Biochemist: The target is the crossover junction endodeoxyribonuclease RusA: MIRLSIPFPPSTNRIWRHVGAKVLLSKEGRAYRARVAEAVMIARVQGLGRAPVVLTIHASMPDARRRDLDNLLKAAQDAMQAARLYEDDSQIVDLRIRRAGIDRVNPRLDVVLEAA

The starting antibody Fv, numbered sequentially along each chain, is: VH: QVQLQQSDAELVKPGASVKISCKASGYNSTNFRLHWAKQKPEQGLEWIGYIQPRSGDIKYNEKFKGKATLTADKSSSTAYMQLNSLTSEDSAVYFCKRYFHDHWGQGTTLTVSS VL: DIQMTQSPASLSVSVGETVTITCRASENIGYDLAWYQQKQGKSPQLLVYAADFLADGVPSRFSGSGSGTQYSLKINSLQSEDFGSYYCQHGRGDFITFGGGTRLEIK

Structural biologist: All structures and binding effects here are predicted, not measured.

Biochemist: The first mutant is light Phe53 to Asp, replacing a CDR-L2 ring that rests against target Arg3, His58 and Val112. What is the expected outcome?

Structural biologist: Probably greatly diminished binding. The prediction cannot place this mutant reliably. I infer that a small, charged side chain is a poor substitute for a ring covering a partly nonpolar patch.

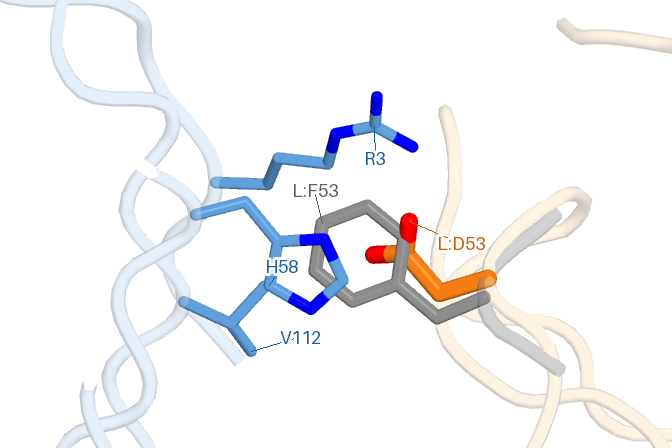
Light Phe53 to Asp, overlaid on the earlier pose near target Arg3, His58 and Val112, with the old side chain gray, the new orange and target residues blue. Only one of the repeated predictions is pictured each time, with dashes for its possible hydrogen bonds; the description keeps to bonds found in a majority of the models.

Biochemist: Light Asp56, in CDR-L2, forms salt bridges with target Arg96 and Arg98. What would you expect from Asp56 to Tyr?

Structural biologist: Expect roughly unchanged binding, so Asp stays. Tyrosine finds no lasting partner. Elsewhere, heavy Tyr99 meets target Glu114, and heavy Arg98 approaches the similarly charged target Arg96. The salt bridges may contribute little, or the rearrangement may offset their loss.

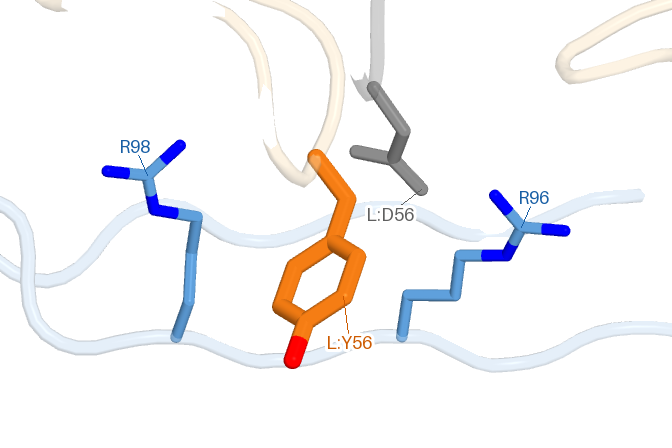
Light Asp56 to Tyr, with target Arg96 and Arg98.

Biochemist: Heavy Phe100, in CDR-H3, touches target Val54, Glu114, Ala115 and Ala116, while light framework Tyr49 grazes target Thr56 and His58. Is binding worse or better with Phe100 to Tyr plus Tyr49 to His?

Structural biologist: Neither; it is predicted to be about the same, and the pair is dropped. Heavy Tyr100 keeps target Val54 and Glu114 and hydrogen-bonds to target Thr56, which light His49 also touches. Losing the alanine contacts may cancel those gains.

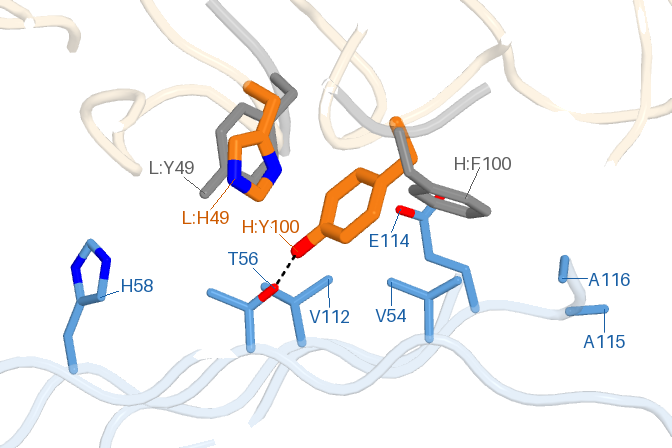
Heavy Phe100 to Tyr and light Tyr49 to His, with target residues including Val54, Thr56, His58 and Glu114.

Biochemist: Back to the ring against target Arg3, His58 and Val112. What is the expected outcome of light Phe53 to Trp?

Structural biologist: Probably improved binding, making this the running best. Tryptophan leaves target Arg3 but spans Thr56, His58, Asp110, Val111 and Val112 on the target's strands. Heavy Arg33 also gains a hydrogen bond to the backbone of target Ala116. The larger ring likely covers the sheet more fully.

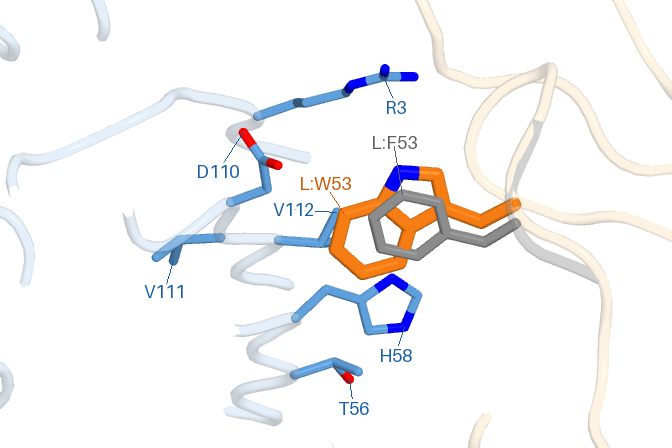
Light Phe53 to Trp, with target Arg3, Thr56, His58, Asp110, Val111 and Val112.

Biochemist: Heavy Arg33, in CDR-H1, now both touches and hydrogen-bonds to target Ala116. Light Arg92, in CDR-L3, only brushes target Glu114. What would you expect from Arg33 to Ile with Arg92 to Pro?

Structural biologist: Expect much weaker binding than the running best. No dependable binding arrangement emerges. Isoleucine's side chain cannot donate a hydrogen bond, which may matter, but this mutant alone cannot separate the two mutations.

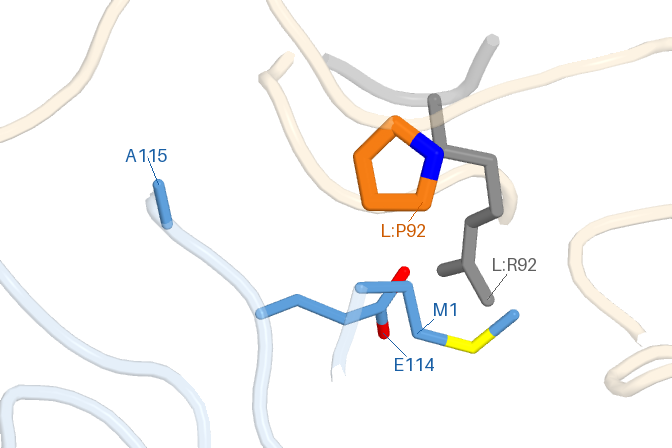
Light Arg92 to Pro, overlaid on the earlier pose near target Met1, Glu114 and Ala115.

Biochemist: Light Asp32, in CDR-L1, lies against target Met1. Is binding worse or better with Asp32 to Met?

Structural biologist: Far worse, by prediction, and the antibody's placement becomes uncertain. Two methionines can pack well together, but this spot may lack room for a longer side chain or prefer a polar one.

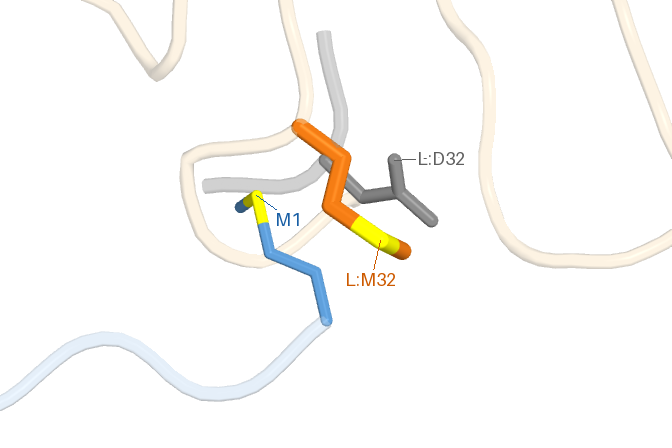
Light Asp32 to Met, with target Met1.

Biochemist: What is the expected outcome of light Arg92 to Tyr, given the arginine's glancing contact with target Glu114?

Structural biologist: Probably diminished binding. Tyrosine makes no consistent target contact, and heavy Arg33 loses its hydrogen bond to the backbone of target Ala116. The bulky ring may act indirectly, by shifting how the antibody sits.

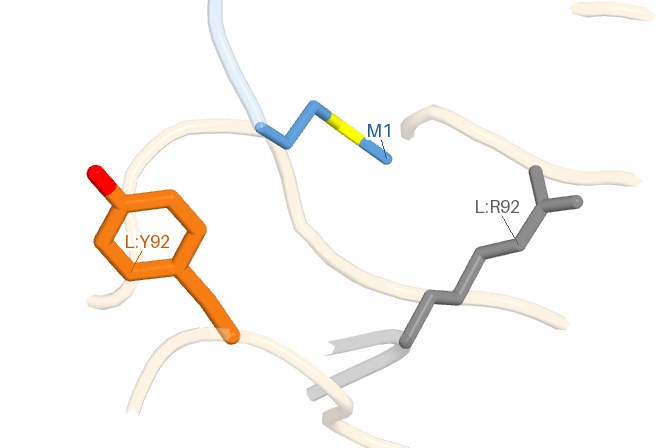
Light Arg92 to Tyr near target Met1, with the earlier binder overlaid on the new pose.

Biochemist: Light Tyr49 grazes target Thr56, and light Asp52, in CDR-L2, forms a salt bridge with target Arg3. What would you expect from Tyr49 to Leu plus Asp52 to Leu?

Structural biologist: Expect much weaker binding. The modelled complex is too uncertain to show new contacts. Depriving target Arg3 of its charge partner is a plausible cause, though the framework mutation could contribute.

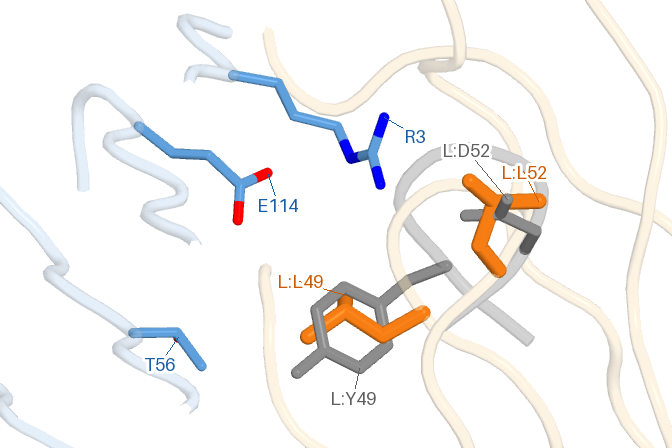
Light Asp52 to Leu and Tyr49 to Leu, with target Arg3, Thr56 and Glu114.

Biochemist: Returning to the contact with target Met1, is binding worse or better with light Asp32 to Asn?

Structural biologist: Neither; the prediction is about level, so Asp stays. Asparagine still lies against target Met1. Taken with the methionine mutant, this suggests that compact size or polarity matters here more than negative charge.

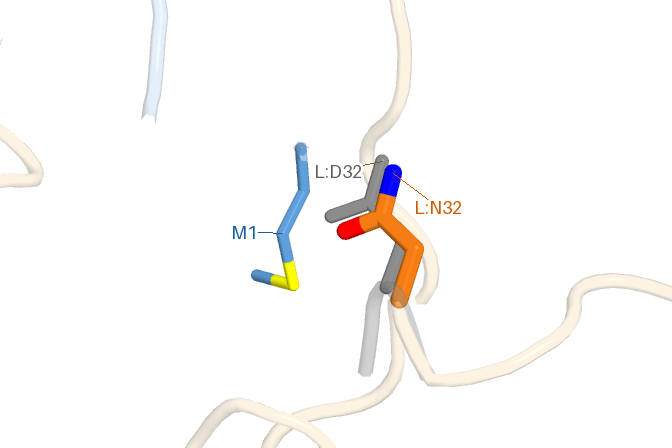
Light Asp32 to Asn, with target Met1.

Biochemist: Now heavy Arg33 to Ile comes with light Tyr49 to Arg. The old residues hold target Ala116 and skim target Thr56, respectively. What is the expected outcome?

Structural biologist: Probably greatly diminished binding, with no trustworthy placement on the target. Both mutants containing heavy Ile33 fare badly, which casts suspicion on it, but the new framework charge could also be harmful.

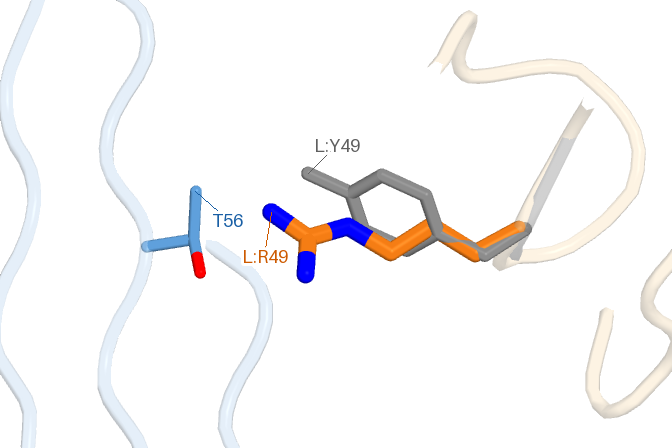
Light Tyr49 to Arg, overlaid on the earlier pose near target Thr56.

Biochemist: What would you expect from light Arg92 to Pro alone, at that marginal contact with target Glu114?

Structural biologist: Expect roughly unchanged binding, so it is not carried forward. Proline also just reaches target Glu114, and light Asp32 now sits near that like charge. The arginine seems dispensable, although the tyrosine mutant suggests that not every replacement fits.

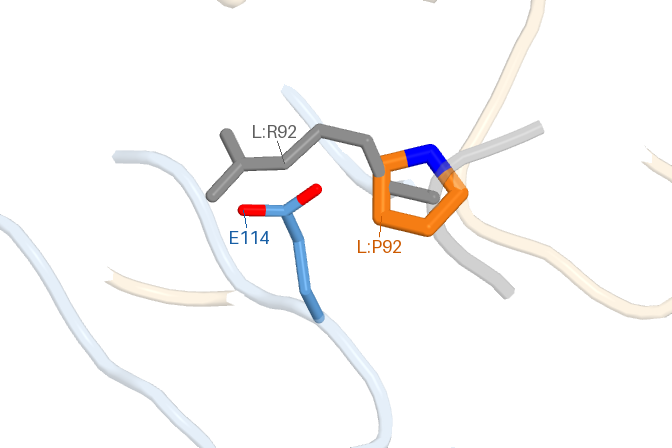
Light Arg92 to Pro, with target Glu114.

Biochemist: Heavy Asn31, in CDR-H1, touches target Val93. Is binding worse or better with Asn31 to Arg, together with light Arg92 to Thr beside target Glu114?

Structural biologist: Worse, as predicted against the running best. Heavy Arg31 still touches target Val93, while light Thr92 has no stable partner. These small contact changes do not explain the decline, and either mutation could be responsible.

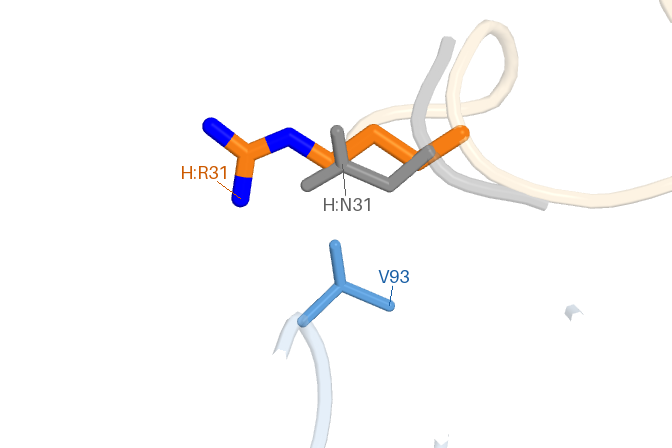
Heavy Asn31 to Arg, with target Val93.

Biochemist: What is the expected outcome of heavy Arg33 to Ile by itself, replacing the residue that touches target Ala116 and bonds to its backbone?

Structural biologist: Probably greatly diminished binding, again without a reliable complex. This mutation is enough to account for the poor showing of both pairs containing it. The end of the target chain likely favors a long, positive hydrogen-bond donor over a branched hydrocarbon.

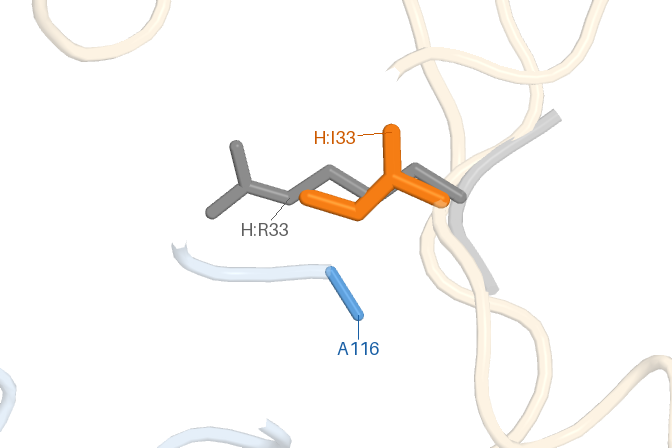
Heavy Arg33 to Ile, overlaid on the earlier pose near target Ala116.

Biochemist: Heavy His101, in CDR-H3, hydrogen-bonds to target Asp94 and Arg96 and leans on the latter. What would you expect from His101 to Asn?

Structural biologist: Expect roughly unchanged binding, leaving the running best as it is. Asparagine makes no persistent contact. Heavy Tyr99 picks up target Glu114 and Ala116, while heavy Phe100 releases target Ala115 and Ala116. The loop seems able to rearrange and do without the histidine's bonds.

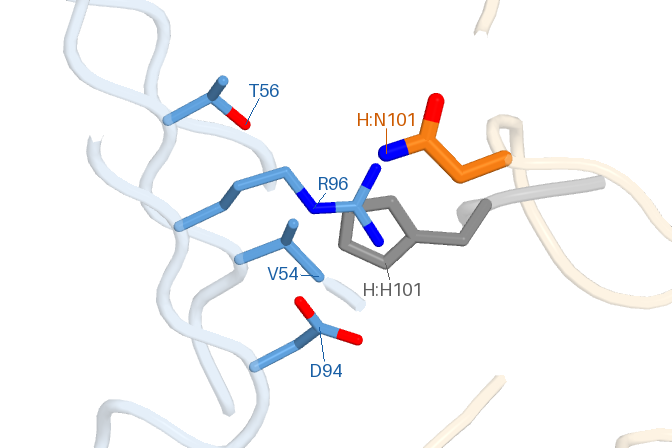
Heavy His101 to Asn, with target Val54, Thr56, Asp94 and Arg96.

Biochemist: Heavy Asn31 touches target Val93; heavy Phe100 covers target Val54 and Glu114 through Ala116; light Tyr31, in CDR-L1, rests on target Arg3. Is binding worse or better with heavy Asn31 to Asp, heavy Phe100 to Pro and light Tyr31 to Trp?

Structural biologist: Better, by prediction, and all three join light Trp53 in the running best. Heavy Asp31 and light Trp31 keep the same partners, while heavy Pro100 retains target Val54 and Glu114. Heavy Phe32 gains target Val54, heavy Tyr99 reaches target Ala115, and heavy Arg33 hydrogen-bonds to that alanine's backbone. Heavy His101 lets go of target Arg96. Proline may reshape the loop so its neighbors fit more closely, but no single mutation can be credited.

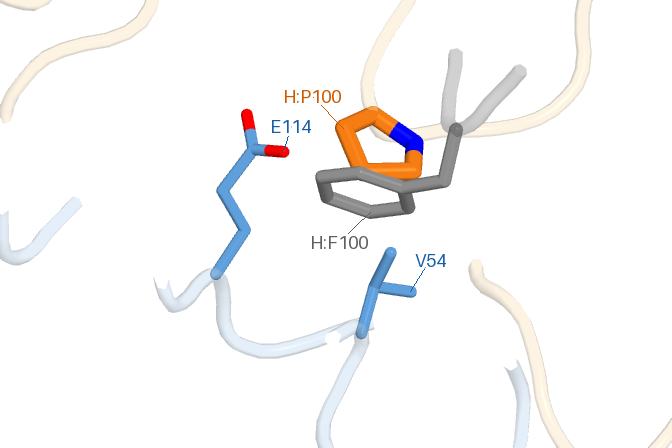
Heavy Phe100 to Pro near target Val54 and Glu114, with the earlier binder overlaid on the new pose.

Biochemist: Heavy His101 now hydrogen-bonds to target Glu114, and light Asp94, in CDR-L3, has no regular target partner. What is the expected outcome of heavy His101 to Lys with light Asp94 to Gly?

Structural biologist: Probably improved binding, and both are kept. Heavy Lys101 forms a salt bridge with target Glu114 and a hydrogen bond with target Thr56. Heavy Pro100 gains target Ala116, while heavy Tyr99 leaves target Ala115 and Ala116. Lysine's reach and charge offer a plausible explanation. Light Gly94 has no lasting contact either, but could help through flexibility or the removal of a negative charge.

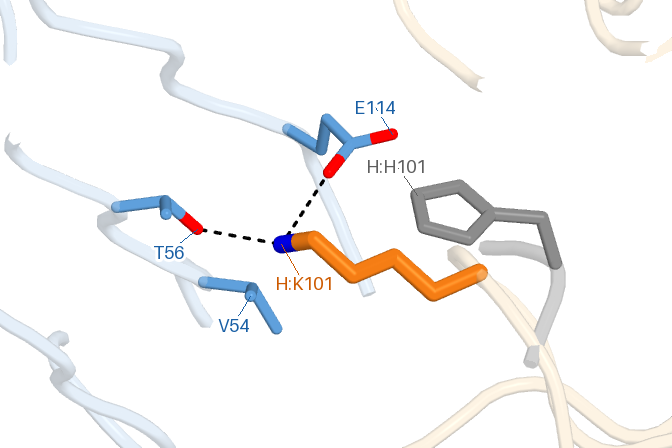
Heavy His101 to Lys, with target Val54, Thr56 and Glu114.

Biochemist: Which design is the best overall?

Structural biologist: The one carrying heavy Asp31, Pro100 and Lys101 with light Trp31, Trp53 and Gly94. It is predicted to bind far better than the start, with a confidently modelled interface: VH: QVQLQQSDAELVKPGASVKISCKASGYNSTDFRLHWAKQKPEQGLEWIGYIQPRSGDIKYNEKFKGKATLTADKSSSTAYMQLNSLTSEDSAVYFCKRYPKDHWGQGTTLTVSS VL: DIQMTQSPASLSVSVGETVTITCRASENIGWDLAWYQQKQGKSPQLLVYAADWLADGVPSRFSGSGSGTQYSLKINSLQSEDFGSYYCQHGRGGFITFGGGTRLEIK

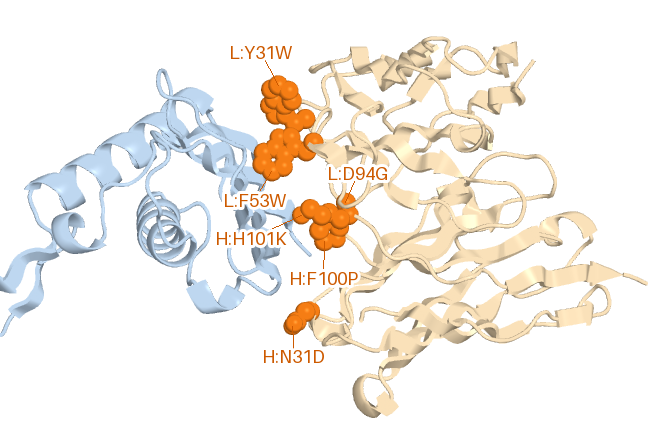
The whole final complex, with the target pale blue, the binder pale orange and side chains that differ from the start as orange spheres.

Biochemist: What does this target want from a binder?

Structural biologist: The predictions favor a large aromatic at light position 53, covering the target's strands around His58 and Val112. Tryptophan there is the only gain traced to a single mutation. They also favor heavy Arg33 bonding to the backbone at the target's C-terminal end, and a compact polar residue, Asp or Asn, at light position 32 beside target Met1.

With support only from combined mutations, they favor light Asp52 and Trp31 at target Arg3, heavy Asp31 at target Val93, heavy Pro100 against target Val54, and heavy Lys101 between target Thr56 and Glu114. Not every polar contact is essential: light Asp56 can give up its salt bridges with little predicted effect.

They argue against Asp at light position 53, Met at light 32, Tyr at light 92 and Ile at heavy 33. They also disfavor leucines at light 49 and 52 together, and heavy Arg31 combined with light Thr92.